The surface this nanobody covers on its target, a bacterial ParB domain protein nuclease, is built from helices and loops. One part is rich in lysine and arginine, another displays aromatic and aliphatic side chains, and there is also an acidic loop. Every structure here is predicted, and every verdict on binding is computed from those models rather than measured.

Target sequence: MNIFIKDILSIQPSQLYINKEKLGRVNKYLDSVNIEDINPLPIKKIGNNIFFTDGHTRAYALYKRGIRKIKVYWDKDDLDWDFYLNCVCLCKEEKIYSIKDLEDKIVDPEDYFELWIKRCEKMYDDLKASSN

Starting nanobody: QVQLVEYGGGSVQAGGYLRLSCVASGSILIDNIAGWYRQAPGKERELVASIGVVGRTNYADSVKGRFTISRDNAKNTVYLQMNSLKPEDTAVYYCAAIDTDLNGLAYWGQGTQVTVSS

In silico complex, binder last:
């Protein structure tokens, strides 16, 4: 795993909302550790998009603590990249271009389920139906 | 405090079936990878099946085609359908939720016994 440093604001989100309950748990975790010991965040590059593949809640929490340079690595997992690119497009349509833009997207767990999870489930199902 | 509770364990004859369920408190299942692990006597705990936040599944080779993991986010529940059970499937089965934002911290249930007799 090759770890390198990137500006947290130079990375495109692929998640449109943040679960407020999970953010609370992440903040408690971050209060208990040294920032230098935090694991790197996974990113992917496809075309001109460099985006987070996971860890949006931790990235947002780090940003709010004034952290701008983060450790990252290229995600080598075999993920559904068409699904991820659709998520990136949804973020861009709502003017979410970096983690700082998620400040107005922190929602309680019920809204996170309704506004994001159900939406992702439908988008995933639609992509699988069109390829069958 | 996060809690995961397993249901549906028991004893069956080889070739039979069981359905396990795991019910969680709070939002722990809707926002994390969920999985079923098992530990047979004298063996280390092993992954049986996992399911991502959005439906992606993985299975241990020993259960592929026989077991199916699924989730119902509205009910905060994860299921394991176990078909064509074999004596080698005998183990304590644990539900887990894996939080990648917390460096892969796992939340565990207490486990439920599955016994498959020949």

Residues are numbered sequentially along each chain, not by an antibody scheme.

## Variant 1: Leu102

With leucine 102 to isoleucine, in the binder's CDR3 loop, predicted affinity is maintained. Leucine rests against the target's Val26 and Tyr29, and isoleucine keeps both while also reaching Arg25. The two similarly sized hydrophobic side chains seem to suit this helix about equally here. The starting nanobody remains the best design so far.

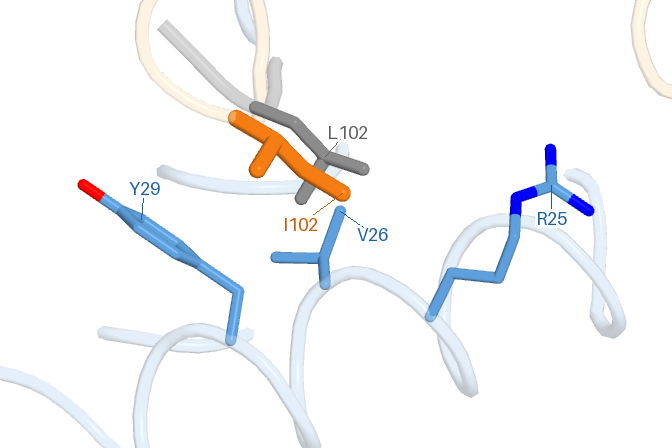
Leucine 102 to isoleucine, with the old side chain in gray, the new one in orange and the target's Arg25, Val26 and Tyr29 in blue. Dashes in these pictures mark polar contacts in a single prediction; a bond that most other predictions lack is treated as absent in the text.

## Variant 2: Asp101

For aspartate 101 to leucine, the computed call is far worse. This CDR3 aspartate nestles among the target's Lys22, Val26, Gly55, Thr57 and Arg58. Although close to the target's like-charged Asp54, it forms a salt bridge with Lys22 and a hydrogen bond to the Arg58 backbone. The variant has no reliable pose, but leucine can make neither polar interaction, which probably explains the loss.

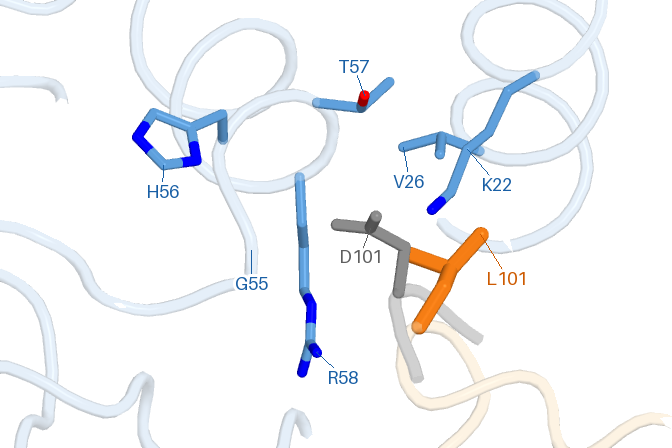
Aspartate 101 to leucine, among target residues including Lys22, Val26 and Arg58.

## Variant 3: Arg56

The calculations indicate that arginine 56 to asparagine, in CDR2, disfavors complex formation. Arginine reaches the target's acidic loop, donating a hydrogen bond to the Asp78 backbone and lying against Leu79. Short, neutral asparagine may be unable to span that gap, though the variant's placement is too uncertain to tell.

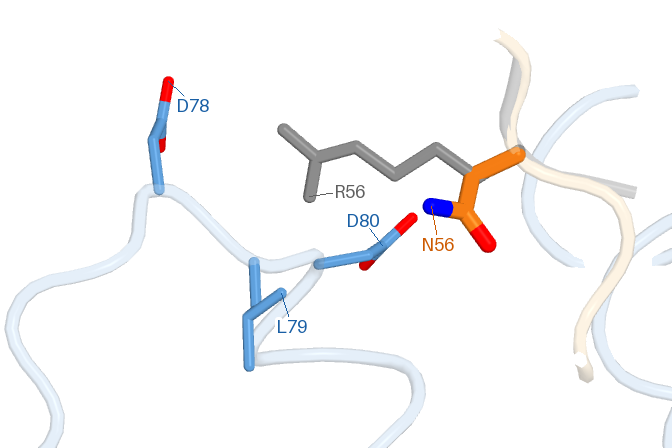
Arginine 56 to asparagine, laid onto the earlier pose beside the target's Asp78, Leu79 and Asp80.

## Variant 4: Asn103

The asparagine 103 to tyrosine variant holds about the same predicted affinity. In CDR3, asparagine hydrogen bonds to the target's Tyr29, Asn39 and Arg58, whereas tyrosine engages only Asn39. New salt bridges, from binder Arg56 to target Asp77 and from binder Asp99 to target Arg25, may compensate. The edit is not carried forward.

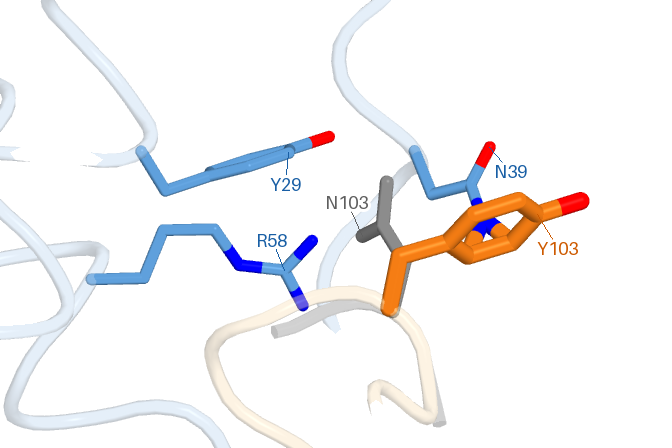
Asparagine 103 to tyrosine, with the target's Tyr29, Asn39 and Arg58.

## Variant 5: Ile28, Arg56 and Asp101

Isoleucine 28 to proline, arginine 56 to lysine and aspartate 101 to glutamate together get a computed call of worse. Ile28, in CDR1, only grazes the target's Arg25, but proline could reshape its loop. The other edits preserve charge while changing the geometry of side chains that hydrogen bond to the target's backbone. No dependable pose emerges, and no single edit can be blamed.

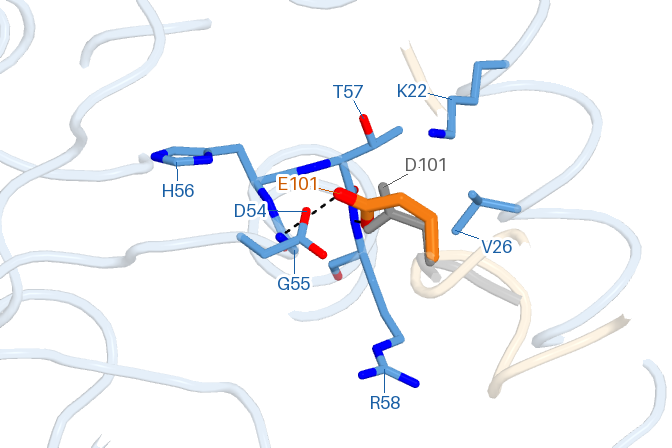
Aspartate 101 to glutamate, near target residues including Lys22, Asp54 and Arg58.

## Variant 6: Ser27

In the models, serine 27 to leucine disfavors binding. This small CDR1 residue hydrogen bonds to the target's Asn19 and Glu21. Leucine removes the hydroxyl and brings hydrophobic bulk to a polar spot, a plausible cost, although its own contacts cannot be assigned with confidence.

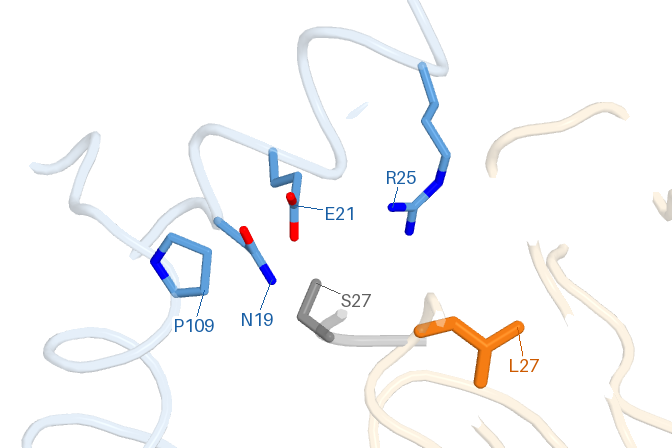
Serine 27 to leucine, with the target's Asn19, Glu21, Arg25 and Pro109.

## Variant 7: Arg56

With arginine 56 to threonine, predicted affinity decreases. The models give no trustworthy placement for this variant. Like asparagine, threonine lacks arginine's length and positive charge, so it probably gives up the hold on the target's Asp78 and Leu79.

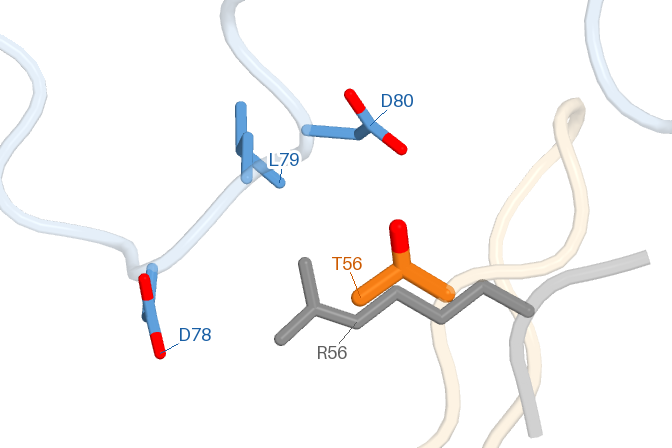
Arginine 56 to threonine, beside the target's Asp78, Leu79 and Asp80.

## Variant 8: Arg56, Asp99 and Asp101

For arginine 56 to lysine, aspartate 99 to threonine and aspartate 101 to glycine, the predicted verdict is far worse. Both binder aspartates form salt bridges with the target's Lys22, and neither replacement carries a charge. Losing that pairing is a likely cause, but the pose is uncertain and the three edits' effects cannot be separated.

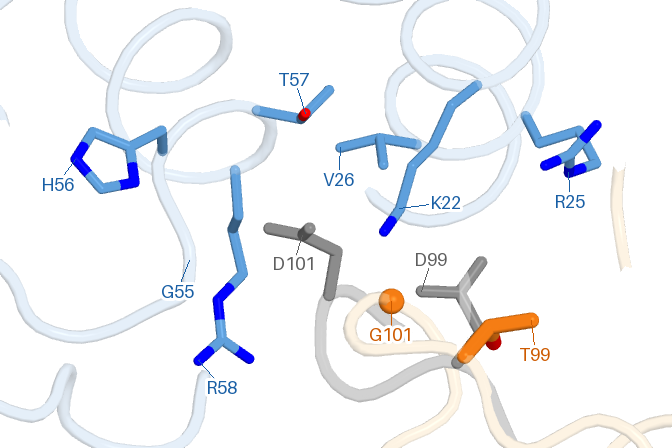
Aspartate 101 to glycine and aspartate 99 to threonine, laid onto the earlier pose near the target's Lys22, Arg25 and Arg58.

## Variant 9: Gly52

The calculations indicate that glycine 52 to proline favors complex formation. Neither residue touches the target consistently, so the effect looks indirect. Proline restricts the backbone and may hold CDR2 in a useful shape. In keeping with that, binder Val53 gains packing against target Ile117, and binder Val54 against target Glu121.

In the binder's CDR1, Ile30 also meets target Phe113, while Asn32 loses its hydrogen bond to target Lys22. This becomes the best design so far.

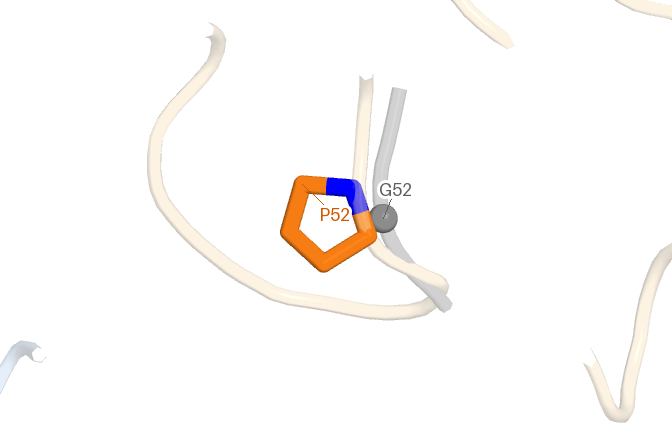
Glycine 52 to proline, with no target residue close enough to be drawn.

## Variant 10: Ile28, Gly55 and Tyr107

When isoleucine 28 to leucine, glycine 55 to arginine and tyrosine 107 to tryptophan are added to the Pro52 design, predicted affinity falls. Positions 28 and 107 merely brush the target's Arg25, before and after. The new arginine lies against target Leu79 and hydrogen bonds to Tyr84, yet the binder loses packing on target Asn19, Phe113 and Glu121. Those losses may outweigh the gain, though which edit causes them is unresolved.

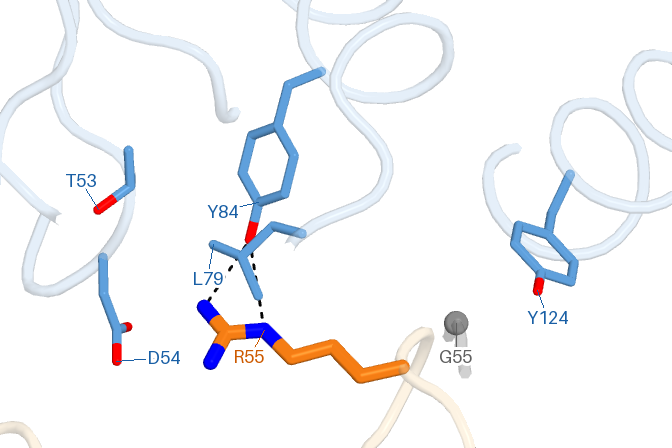
Glycine 55 to arginine, with target residues including Leu79, Tyr84 and Tyr124.

## Variant 11: Asn103

Asparagine 103 to tryptophan gets a computed call of worse. In the best design so far, asparagine hydrogen bonds to the target's Tyr29, Arg58 and the backbone of Asn39. Tryptophan spreads over target Tyr29, Leu30, Ile38, Asn39 and Arg58 but bonds to none of them. Since the tolerated tyrosine keeps a hydrogen bond to Asn39, that polar link may matter more than broad packing.

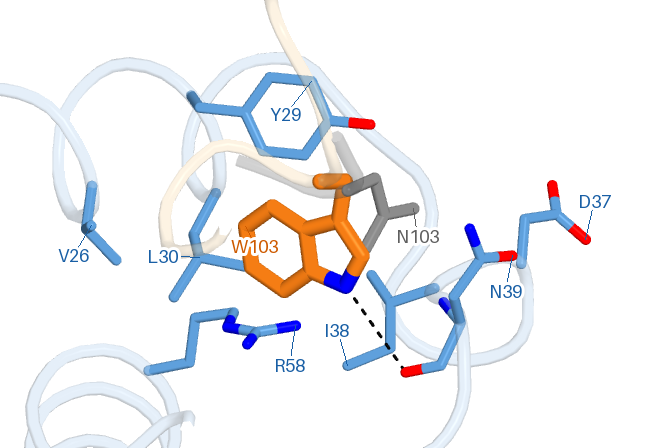
Asparagine 103 to tryptophan, among target residues including Tyr29, Ile38, Asn39 and Arg58.

## Variant 12: Gly55

According to the models, glycine 55 to tryptophan strongly disfavors binding. The binder's glycine only skims target Tyr124, and the variant cannot be placed reliably, so contacts do not explain the drop. CDR2 may have little room here, or may need a backbone shape that glycine adopts easily.

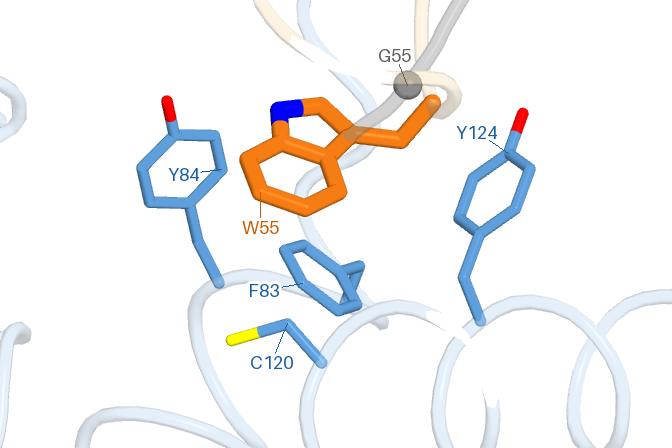
Glycine 55 to tryptophan, with the target's Phe83, Tyr84, Cys120 and Tyr124.

## Variant 13: Leu102

With leucine 102 to isoleucine, now made in the Pro52 design, predicted affinity increases. As before, isoleucine adds target Arg25 to its contacts with Val26 and Tyr29. Binder Asn32 regains its hydrogen bond to target Lys22, and binder Asn103 gains one to target Asn39, while hydrogen bonds to target Thr57 and Arg58 are lost.

The local contacts match those of variant 1, so the benefit seems to depend on the rest of the binder. Ile102 joins Pro52 in the best design so far.

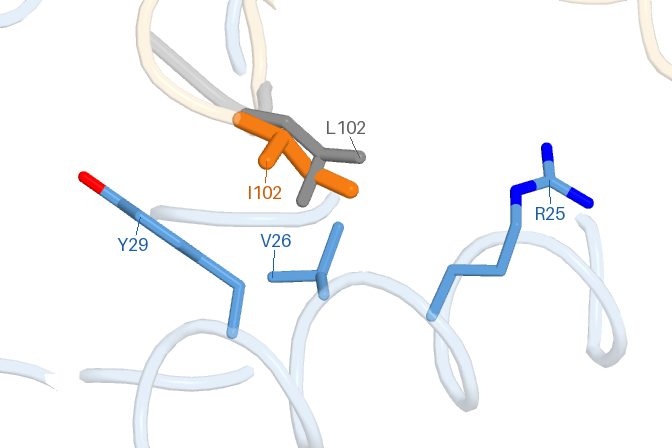
Leucine 102 to isoleucine, against the target's Arg25, Val26 and Tyr29.

## Variant 14: Ile30, Ala34 and Gly104

For isoleucine 30 to leucine, alanine 34 to glycine and glycine 104 to asparagine, the computed call is better. Where Ile30 makes only glancing contact, leucine settles onto the target's hydrophobic Pro109, Tyr112 and Phe113. Binder Ile28 also gains packing against target Arg25, although CDR1 gives up some hydrogen bonding to target Asn19 and Glu21.

Positions 34 and 104 make no lasting target contact. That makes leucine's fit an appealing explanation, but the other edits could act through loop shape. All three are carried forward.

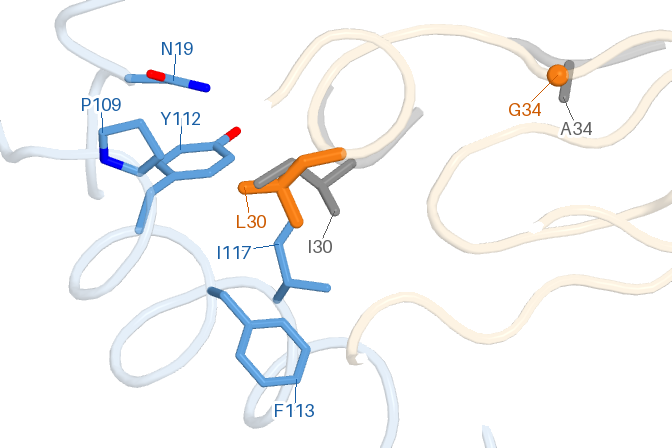
Isoleucine 30 to leucine and alanine 34 to glycine, with target residues including Pro109, Tyr112 and Phe113.

## Variant 15: Ile28, Asp101 and Ile102

The calculations indicate that isoleucine 28 to tryptophan, aspartate 101 to tyrosine and isoleucine 102 to tyrosine together strongly disfavor complex formation. Trp28 still leans on target Arg25. Tyr101, however, leaves target Lys22 for Asn39, Leu41 and Arg58, and Tyr102 swaps target Arg25 and Val26 for Arg58 while keeping Tyr29. Lys22 also loses its salt bridge to binder Asp31 and its hydrogen bond to binder Asn32. Disruption around that lysine is the likely cost, though no edit is isolated.

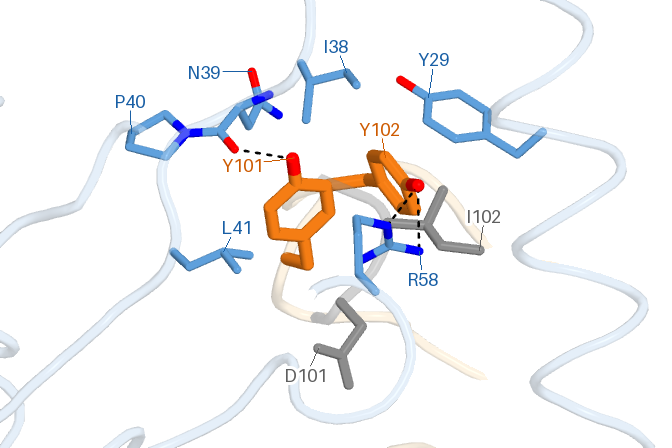
Aspartate 101 to tyrosine and isoleucine 102 to tyrosine, with the old binder laid onto the new pose near the target's Tyr29, Asn39, Leu41 and Arg58.

## What this target wants

The best design overall is variant 14, which combines glycine 52 to proline, leucine 102 to isoleucine, isoleucine 30 to leucine, alanine 34 to glycine and glycine 104 to asparagine. It is predicted to bind far better than the start, with a confidently modelled interface.

Final sequence: QVQLVEYGGGSVQAGGYLRLSCVASGSILLDNIGGWYRQAPGKERELVASIPVVGRTNYADSVKGRFTISRDNAKNTVYLQMNSLKPEDTAVYYCAAIDTDINNLAYWGQGTQVTVSS

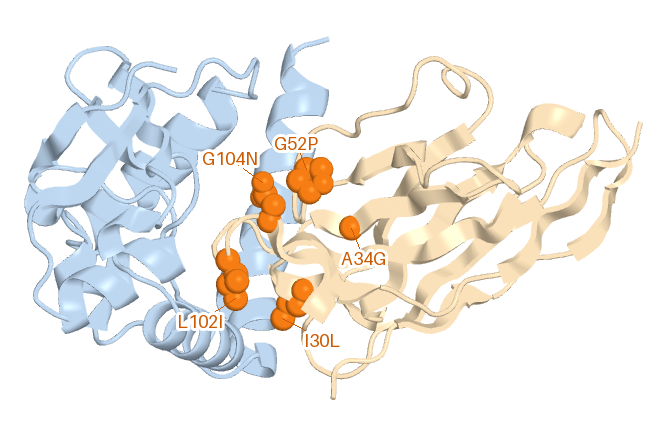
The whole final complex, with the target in pale blue, the binder in pale orange and side chains that differ from the start as orange spheres.

The predictions favor acidic side chains around the target's Lys22, supplied by the binder's Asp31, Asp99 and Asp101, with the clearest evidence for Asp101. They also favor a binder with arginine at 56 for the acidic loop, small polar serine at 27, and a residue at 103 that can hydrogen bond to target Asn39.

Around these polar anchors, the models prefer modest aliphatic side chains: Leu30 on target Pro109, Tyr112 and Phe113, and Ile102 on target Arg25, Val26 and Tyr29. The binder's Val53 and Val54, apparently helped by Pro52, cover more of the helical surface, as do its framework residues Asn73 and Ala74. The predictions argue against removing the charge at binder position 101, shortening Arg56, putting leucine at 27, or placing bulky residues at 55 or tryptophan at 103.